Q: What surface does this nanobody cover on its target, the carrier domain of the AMB antimetabolite synthetase AmbE from Pseudomonas aeruginosa?

The target sequence: AEDSVELRRVLKVLSRVLGRPLAADQGFASAGGHSLLGVQAIAELRRLTGRQLSLGLLQGDPDAREVVRRCHAAD

The starting nanobody: QVQLVESGGGSAQPGGSLRLSCAVSGSIQSIINVGWFRQAPGKQRELVARIYVLLGATNYADSVKGRFTISRDNGWNTVYLQSNSLKPEDSAVYYCNVDSEDSTTIDEYDYWGQGTQVTVSS

The two are predicted to dock like this:
């Protein structure tokens, strides 16, 4: 019931989309995540969470911890 | 590997209740969602309810909203479908389904139970 499972899964998605490991405090865009990769990441996160995540989910270069928070807030 | 064992099916009167259980074994880190599907004779299998491991979202078919509740224990060892206010239209074989992914390859896997019959008299 710890958020570490959530963080781990989000990191895995983002790293997979980027093609390289992403540190939990490293921003998606800063790690090379451009808009096409962002769309791919959002699609994967929608599949994993069942939530209607907006296409703006990754605005502002969030790291994985911030992405988890945004997924919780979605709706 | 994920393994599924279903129980709790049987007969009910209209307005009655049944609680279906799905014992789930396997790594929780690999499971995306657990769901209940049903299939009546001559019909396609349809989603009844689904619960997501990541963040706990639930989805229900419109035909069961307000009557059925999907839930799980704290360890995700068992997922339940509490089926209240049963109608003859709810008669079907109910299947537990797990959607999972391999953490390395991202390959997705579906696992299905053998099904449990629910029969609501008309």
């Amino acid at each position: 019931a710890e958020d570490s499972v959530e963080l781990r899964r989000v990191l895995k998605v983002l790293s997979r989309v980027l093609g390289r490991p992403l540190a939990a405090d490293q921003g998606f865009a800063s790690a090379g995540g451009h808009s096409l990769l962002g769309v791919q990441a959002i699609a994967e996160l929608r599949r994993l969470t069942g939530r209607q995540l907006s296409l703006g989910l990754l605005q502002g270069d969030p790291d994985a911890r911030e992405v988890v928070r945004r997924c919780h807030a979605a709706d | 590997q994920v393994q599924l064992v279903e129980s709790g099916g049987g007969s009910a009167q209209p307005g009655g209740s049944l609680r279906l259980s799905c014992a789930v074994s396997g790594s929780i880190q690999s499971i995306i969602n657990v769901g209940w599907f049903r299939q009546a004779p001559g019909k396609q299998r349809e989603l009844v309810a689904r619960i997501y491991v990541l963040l706990g979202a639930t989805n229900y078919a419109d035909s069961v909203k307000g009557r059925f509740t999907i839930s799980r224990d704290n360890g995700w060892n068992t997922v339940y479908l509490q089926s209240n206010s049963l109608k003859p239209e709810d008669s079907a074989v109910y299947y537990c389904n797990v959607d999972s992914e391999d953490s390395t390859t991202i390959d997705e896997y579906d696992y299905w139970g053998q099904g449990t019959q629910v029969t609501v008299s008309s």

A: A mostly helical, arginine-rich face, plus a loop holding the target's Gly50 and Arg51. Numbering is sequential along each chain, rather than by an antibody scheme. All structures and all gains, losses and ties here are computed, not measured. Mutations are always in the binder, and each mutant is compared with the parent sequence, the best design so far.

Q: What happens with glutamine 29 to aspartate, isoleucine 32 to valine, leucine 55 to glutamine and serine 103 to alanine?

A: On the target, Gln29 grazes Arg8 and Arg9, Ile32 rests on Arg47 and Leu48, and Ser103 hydrogen-bonds to Lys12. Leu55, in CDR2, lies against Glu6, Thr49, Arg51, Cys71 and His72. Predicted affinity is lower. No reliable pose emerges; lost hydrophobic packing may contribute, but no mutation can be singled out.

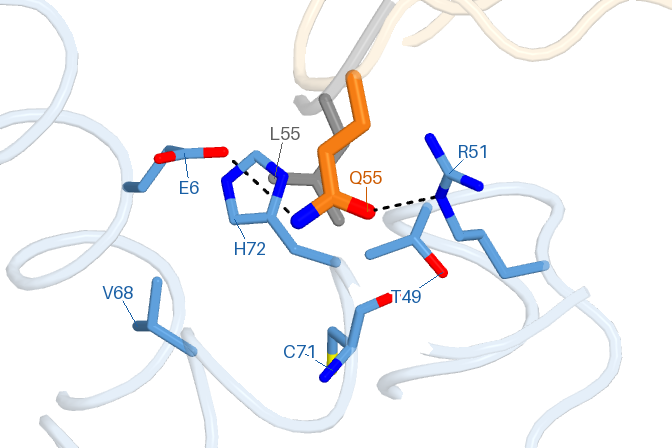
Leucine 55 to glutamine near Thr49, Cys71 and His72, with the old side chain gray, the new one orange and target residues blue. Dashes in these pictures mark polar contacts in a single prediction; the text counts only contacts that most of the models share.

Q: And isoleucine 28 to leucine, tyrosine 52 to phenylalanine, serine 103 to glycine and isoleucine 106 to proline?

A: Ile28 has no steady partner, while Tyr52 covers the target's Thr49 and Gly50, Ser103 bonds to its Lys12, and Ile106 touches its Arg16. Predicted affinity is about unchanged, so the parent stays. Phe52 keeps the packing. Positions 103 and 106 lose contact, perhaps offset by a new salt bridge from the binder's Glu101 to the target's Lys12.

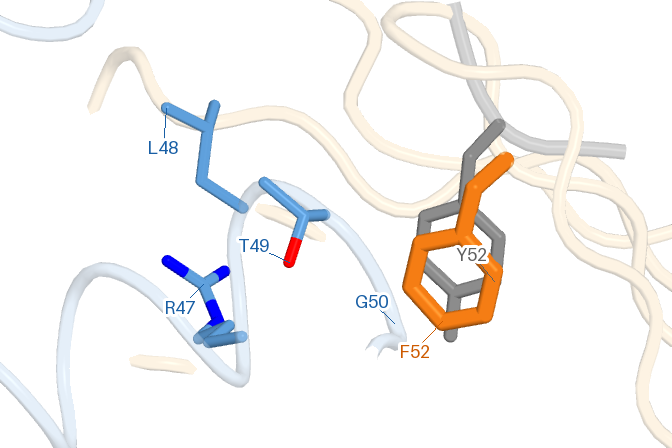
Tyrosine 52 to phenylalanine beside the target's Thr49 and Gly50.

Q: What about leucine 55 to tryptophan?

A: Leu55 occupies the target patch around Cys71 and His72, with a backbone hydrogen bond to Arg51. The mutation is predicted to stabilize the complex greatly, and this becomes the parent sequence. Trp55 keeps every contact and reaches the target's Val68, probably burying more surface. The binder's Glu101 also gains a salt bridge to the target's Arg9.

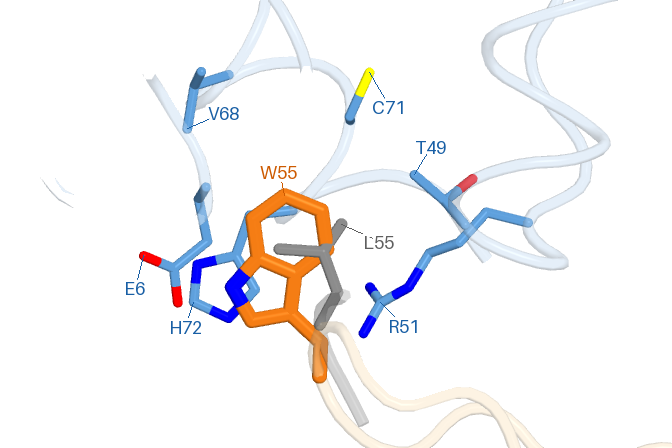
Leucine 55 to tryptophan among the target's Arg51, Val68, Cys71 and His72.

Q: Aspartate 99 to asparagine?

A: Asp99, in CDR3, forms a salt bridge with the target's Arg47. Predicted affinity barely moves, and the parent is kept. Neutral Asn99 loses the contact, but the binder's Glu101 gains a bridge to the target's Arg16, which may compensate.

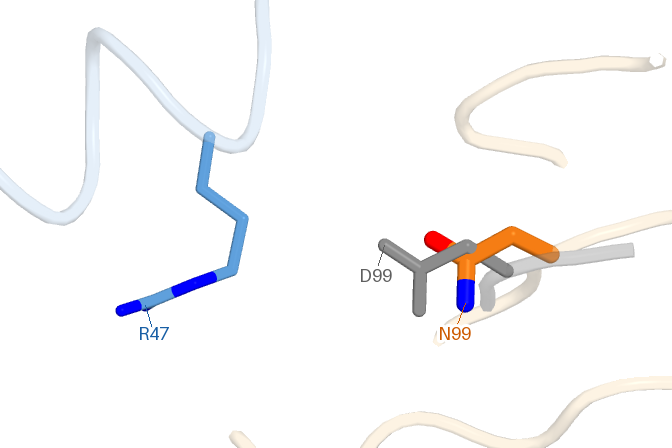
Aspartate 99 to asparagine near the target's Arg47.

Q: How does tryptophan 55 to serine fare?

A: Trp55 spans the target from Glu6 to Val68 and His72. Predicted affinity is much lower, with no dependable pose. A small polar side chain presumably cannot replace the ring's packing in this arrangement.

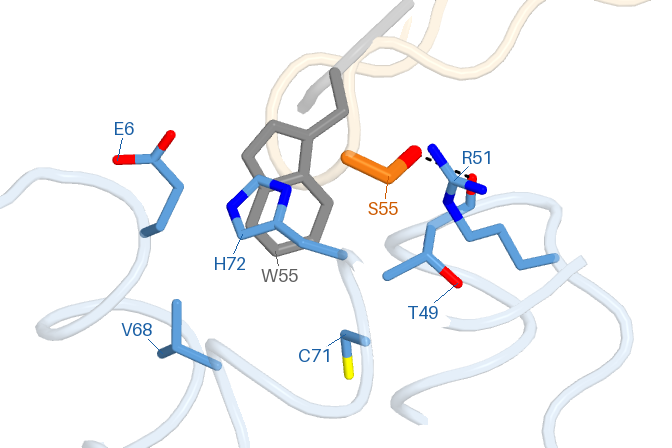
Tryptophan 55 to serine near the target's Val68, Cys71 and His72.

Q: And tyrosine 52 to threonine?

A: Tyr52 now lies over the target's Leu48, Thr49 and Gly50. This is predicted to destabilize the complex strongly, and the pose becomes uncertain. Short, branched threonine probably cannot cover that stretch as a flat ring does.

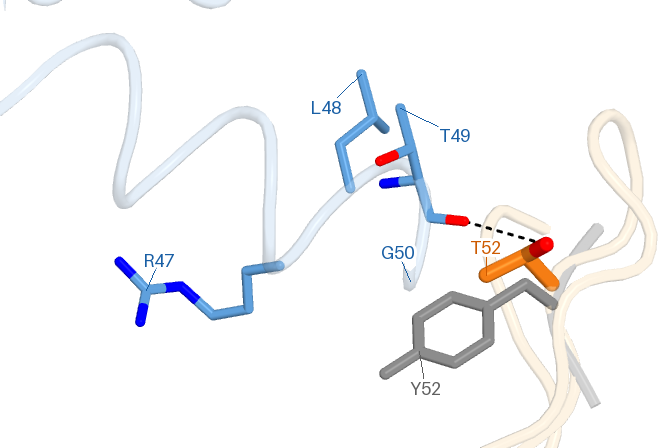
Tyrosine 52 to threonine beside the target's Leu48, Thr49 and Gly50.

Q: What about serine 30 to aspartate with tryptophan 55 to histidine?

A: Ser30 only brushes the target's Arg9, while Trp55 fills its patch. The pair gives much lower predicted affinity and no trustworthy pose. Histidine's smaller, more polar ring may pack less well, though the aspartate could also matter.

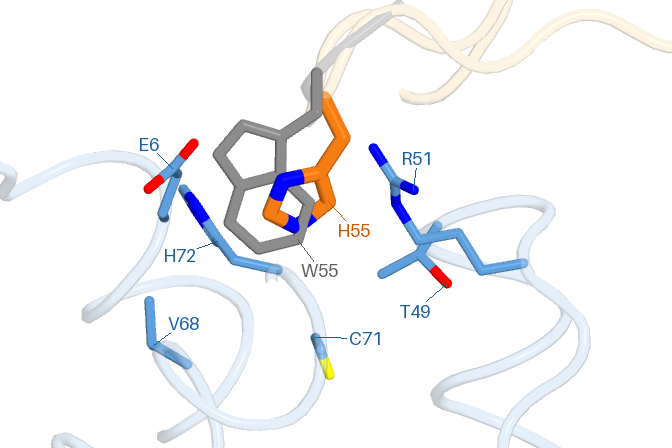
Tryptophan 55 to histidine near the target's Arg51, Cys71 and His72.

Q: Isoleucine 28 to histidine, isoleucine 31 to valine, tryptophan 55 to arginine and serine 103 to leucine?

A: Ile28 lacks a steady contact, and Trp55 sits as before. The backbones of Ile31 and Ser103 bond to the target's Arg9 and Arg47, respectively. Together these are predicted to destabilize the complex severely. The pose is unresolved, but a positive charge beside the target's Arg51 is one plausible cause.

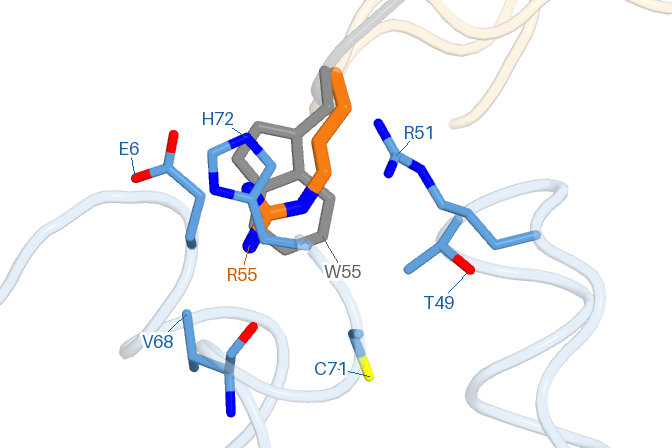
Tryptophan 55 to arginine near the target's Arg51 and His72, with the mutant laid onto the parent's pose.

Q: What does tyrosine 52 to phenylalanine do alone?

A: Tyr52 covers the target's Leu48, Thr49 and Gly50. Predicted affinity is essentially the same, so the parent stands. Phe52 touches the same residues, suggesting that the ring matters and the hydroxyl is dispensable.

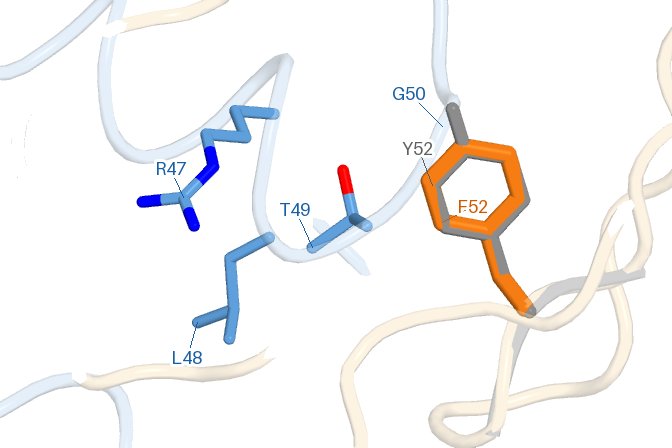
Tyrosine 52 to phenylalanine against the target's Leu48, Thr49 and Gly50.

Q: And leucine 54 to glycine with tryptophan 55 to aspartate?

A: Leu54 touches the target's Glu6, Arg9 and Leu48, next to the Trp55 patch. Predicted affinity is far lower, and no pose is convincing. Removing both hydrophobic side chains and putting an acid near the target's Glu6 could each be costly.

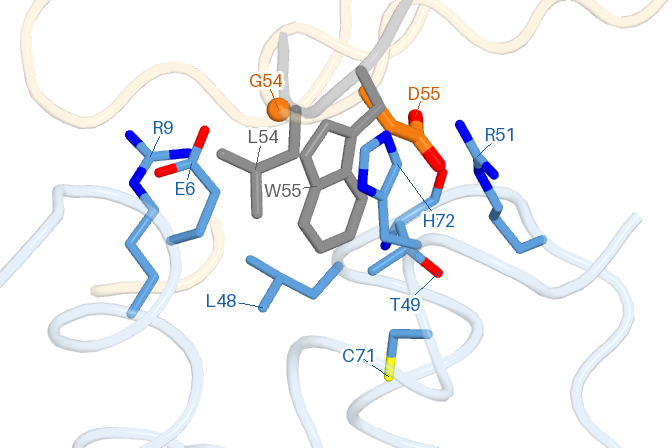
Leucine 54 to glycine and tryptophan 55 to aspartate near the target's Glu6, Leu48 and Cys71, laid onto the parent's pose.

Q: What about tryptophan 55 to glycine with isoleucine 106 to glycine?

A: Trp55 packs broadly around the target's Cys71, whereas Ile106 now has no steady partner. Predicted affinity is higher, making this the parent sequence. The pose shifts: Gly55's backbone hydrogen-bonds to the target's Glu6, Arg51 and His72, and Leu54 moves onto its Val10, Thr49 and Cys71. Gly106 skims the target's Arg16 and Arg47. Glycine may allow a close approach that even serine prevents, although neither mutation is tested alone.

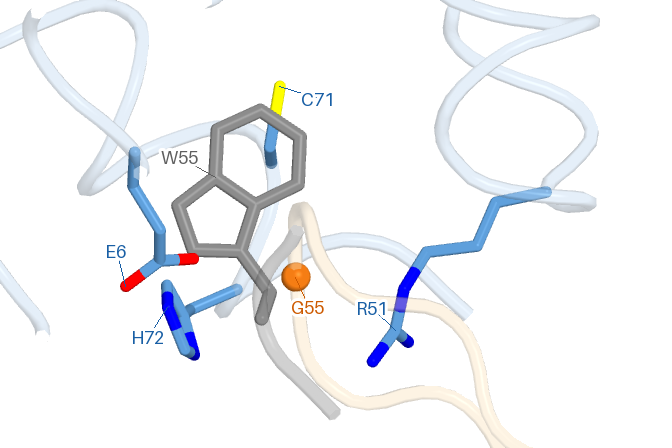
Tryptophan 55 to glycine near the target's Glu6, Arg51 and His72, with the old binder laid onto the new pose.

Q: Serine 30 to alanine, tyrosine 52 to arginine, glycine 55 to leucine and threonine 104 to leucine?

A: Ser30 and Thr104 lightly touch the target's Arg9 and Arg16, respectively. Tyr52 covers its Leu48 to Gly50, and Gly55 makes those backbone bonds. The set is predicted to destabilize the complex heavily, leaving no clear pose. Leucine at 55 is tolerated in the starting design, so trading the ring at 52 for a positive charge is a likelier suspect.

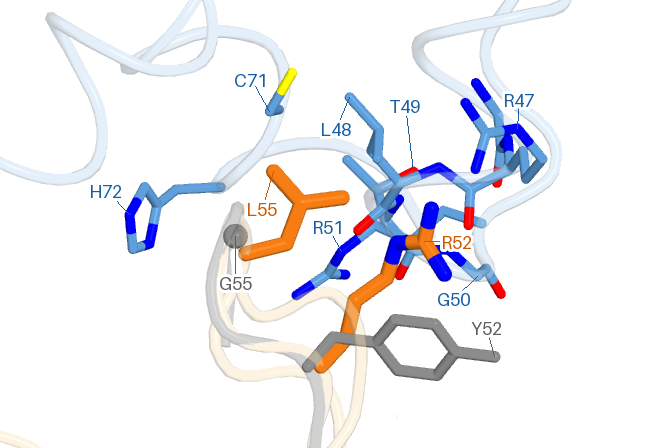
Glycine 55 to leucine and tyrosine 52 to arginine near the target's Thr49, Gly50 and Arg51, laid onto the parent's pose.

Q: How about glutamine 29 to aspartate, isoleucine 31 to methionine, valine 34 to isoleucine and alanine 57 to serine?

A: Gln29 and Ile31, in CDR1, make backbone bonds to the target's Arg9. Ala57 touches its Arg51, and Val34 has no steady partner. This mutant is predicted to stabilize the complex and becomes the parent sequence. Asp29 forms a salt bridge with the target's Arg8, Met31 only grazes Arg9, Ser57 keeps its contact and Ile34 makes none. The charge pair may explain the gain, but it is not isolated.

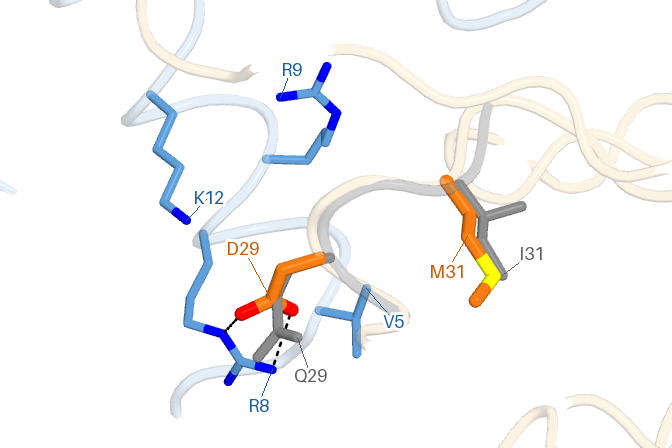
Glutamine 29 to aspartate and isoleucine 31 to methionine near the target's Arg8 and Arg9.

Q: And tyrosine 52 to threonine with glycine 55 to isoleucine?

A: Tyr52 lies on the target's Leu48 to Gly50, and Gly55 bonds to its Glu6 and His72. Predicted affinity is much lower. Thr52 touches only the target's Thr49. Ile55 packs but loses the backbone bonds, and Leu54 leaves the target's Cys71. Threonine is already costly alone, so isoleucine's share is unclear.

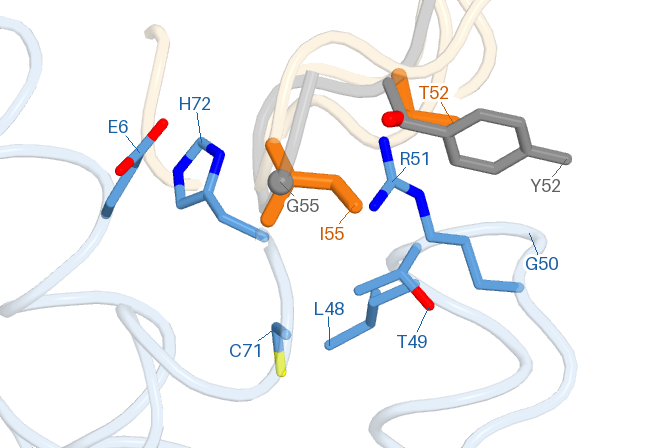
Glycine 55 to isoleucine and tyrosine 52 to threonine near the target's Thr49, Cys71 and His72.

Q: Isoleucine 28 to methionine, tyrosine 52 to serine, serine 103 to tyrosine and glutamate 108 to glutamine?

A: On the target, Ile28 touches Val5, Tyr52 covers Leu48 to Gly50, Ser103 meets Lys12 and Arg16, and Glu108 pairs with Arg47. The result is far lower predicted affinity. Met28 holds its contact and Tyr103 packs more widely, but Ser52 keeps only the target's Thr49 and Gln108 loses the salt bridge. Those losses probably outweigh the added packing.

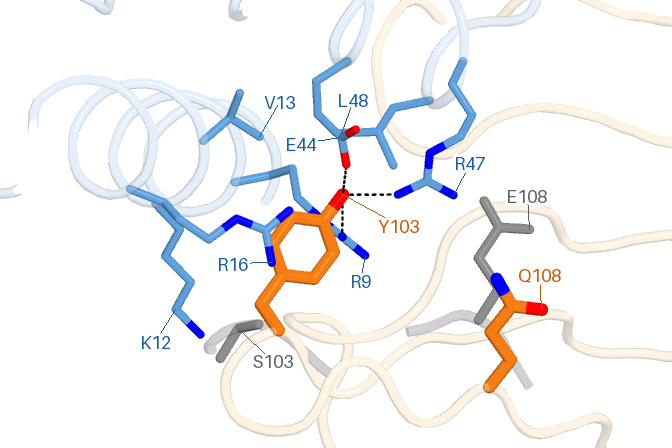
Serine 103 to tyrosine and glutamate 108 to glutamine near the target's Arg9, Arg16 and Arg47.

Q: What about tyrosine 52 to leucine with serine 103 to threonine?

A: Tyr52 spans the same target stretch, while Ser103 touches the target's Lys12 and bonds to its Arg16 through the backbone. These are predicted to destabilize the complex greatly. Thr103 preserves both contacts, but Leu52 reaches only the target's Thr49, suggesting that hydrophobicity cannot replace the ring's shape.

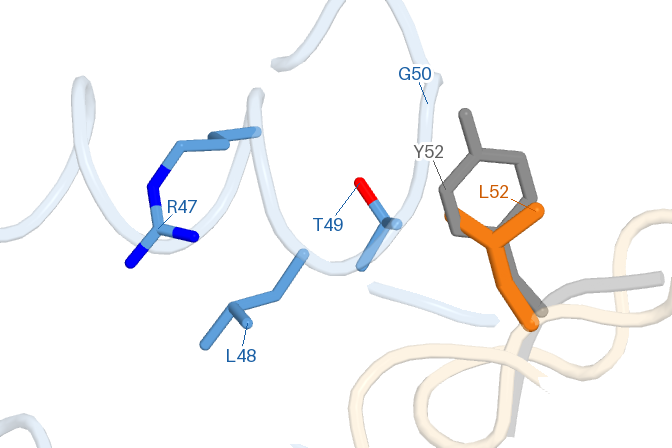
Tyrosine 52 to leucine beside the target's Leu48, Thr49 and Gly50.

Q: And valine 53 to leucine, leucine 54 to isoleucine, glycine 106 to methionine and glutamate 108 to glutamine?

A: On the target, Val53 skims Val5 and Glu6, and Leu54 sits against Glu6, Val10, Thr49 and Cys71. Gly106 brushes Arg16, and Glu108 pairs with Arg47. Predicted affinity is lower. Leu53, Ile54 and Met106 all find packing, but Gln108 and Glu101 lose salt bridges to the target's Arg47 and Arg16, respectively, which may be the greater cost.

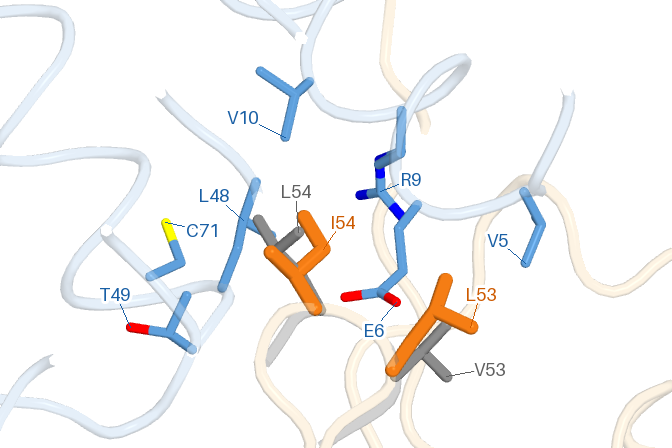
Leucine 54 to isoleucine and valine 53 to leucine near the target's Val5, Val10 and Cys71.

Q: Which design is best overall?

A: The one carrying Asp29, Met31, Ile34, Gly55, Ser57 and Gly106, with a confidently modelled interface and much higher predicted affinity than the start.

Its sequence: QVQLVESGGGSAQPGGSLRLSCAVSGSIDSMINIGWFRQAPGKQRELVARIYVLGGSTNYADSVKGRFTISRDNGWNTVYLQSNSLKPEDSAVYYCNVDSEDSTTGDEYDYWGQGTQVTVSS

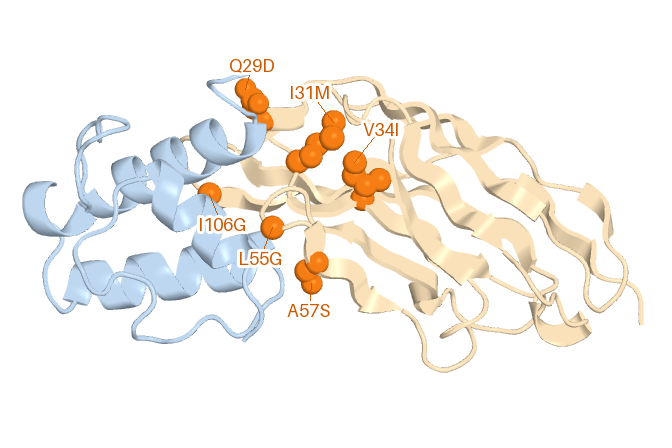
The final complex, with the target pale blue, the binder pale orange and side chains that differ from the start as orange spheres.

Q: So what does this target want from a binder?

A: The predictions favor an aromatic ring at binder position 52, over the target's Leu48 to Gly50. At 55 they favor either tryptophan for broad packing or, alongside Gly106, glycine for backbone bonds, with hydrophobic Leu54 against the target's Val10 and Cys71. Acids suit the surrounding arginines: the binder's Asp29 meets Arg8, Glu101 meets Arg9, Arg16 and Arg47, and Glu108 meets Arg47. The predictions argue against non-aromatic residues at 52 and polar or charged side chains at 55, and more tentatively against neutralizing Glu108.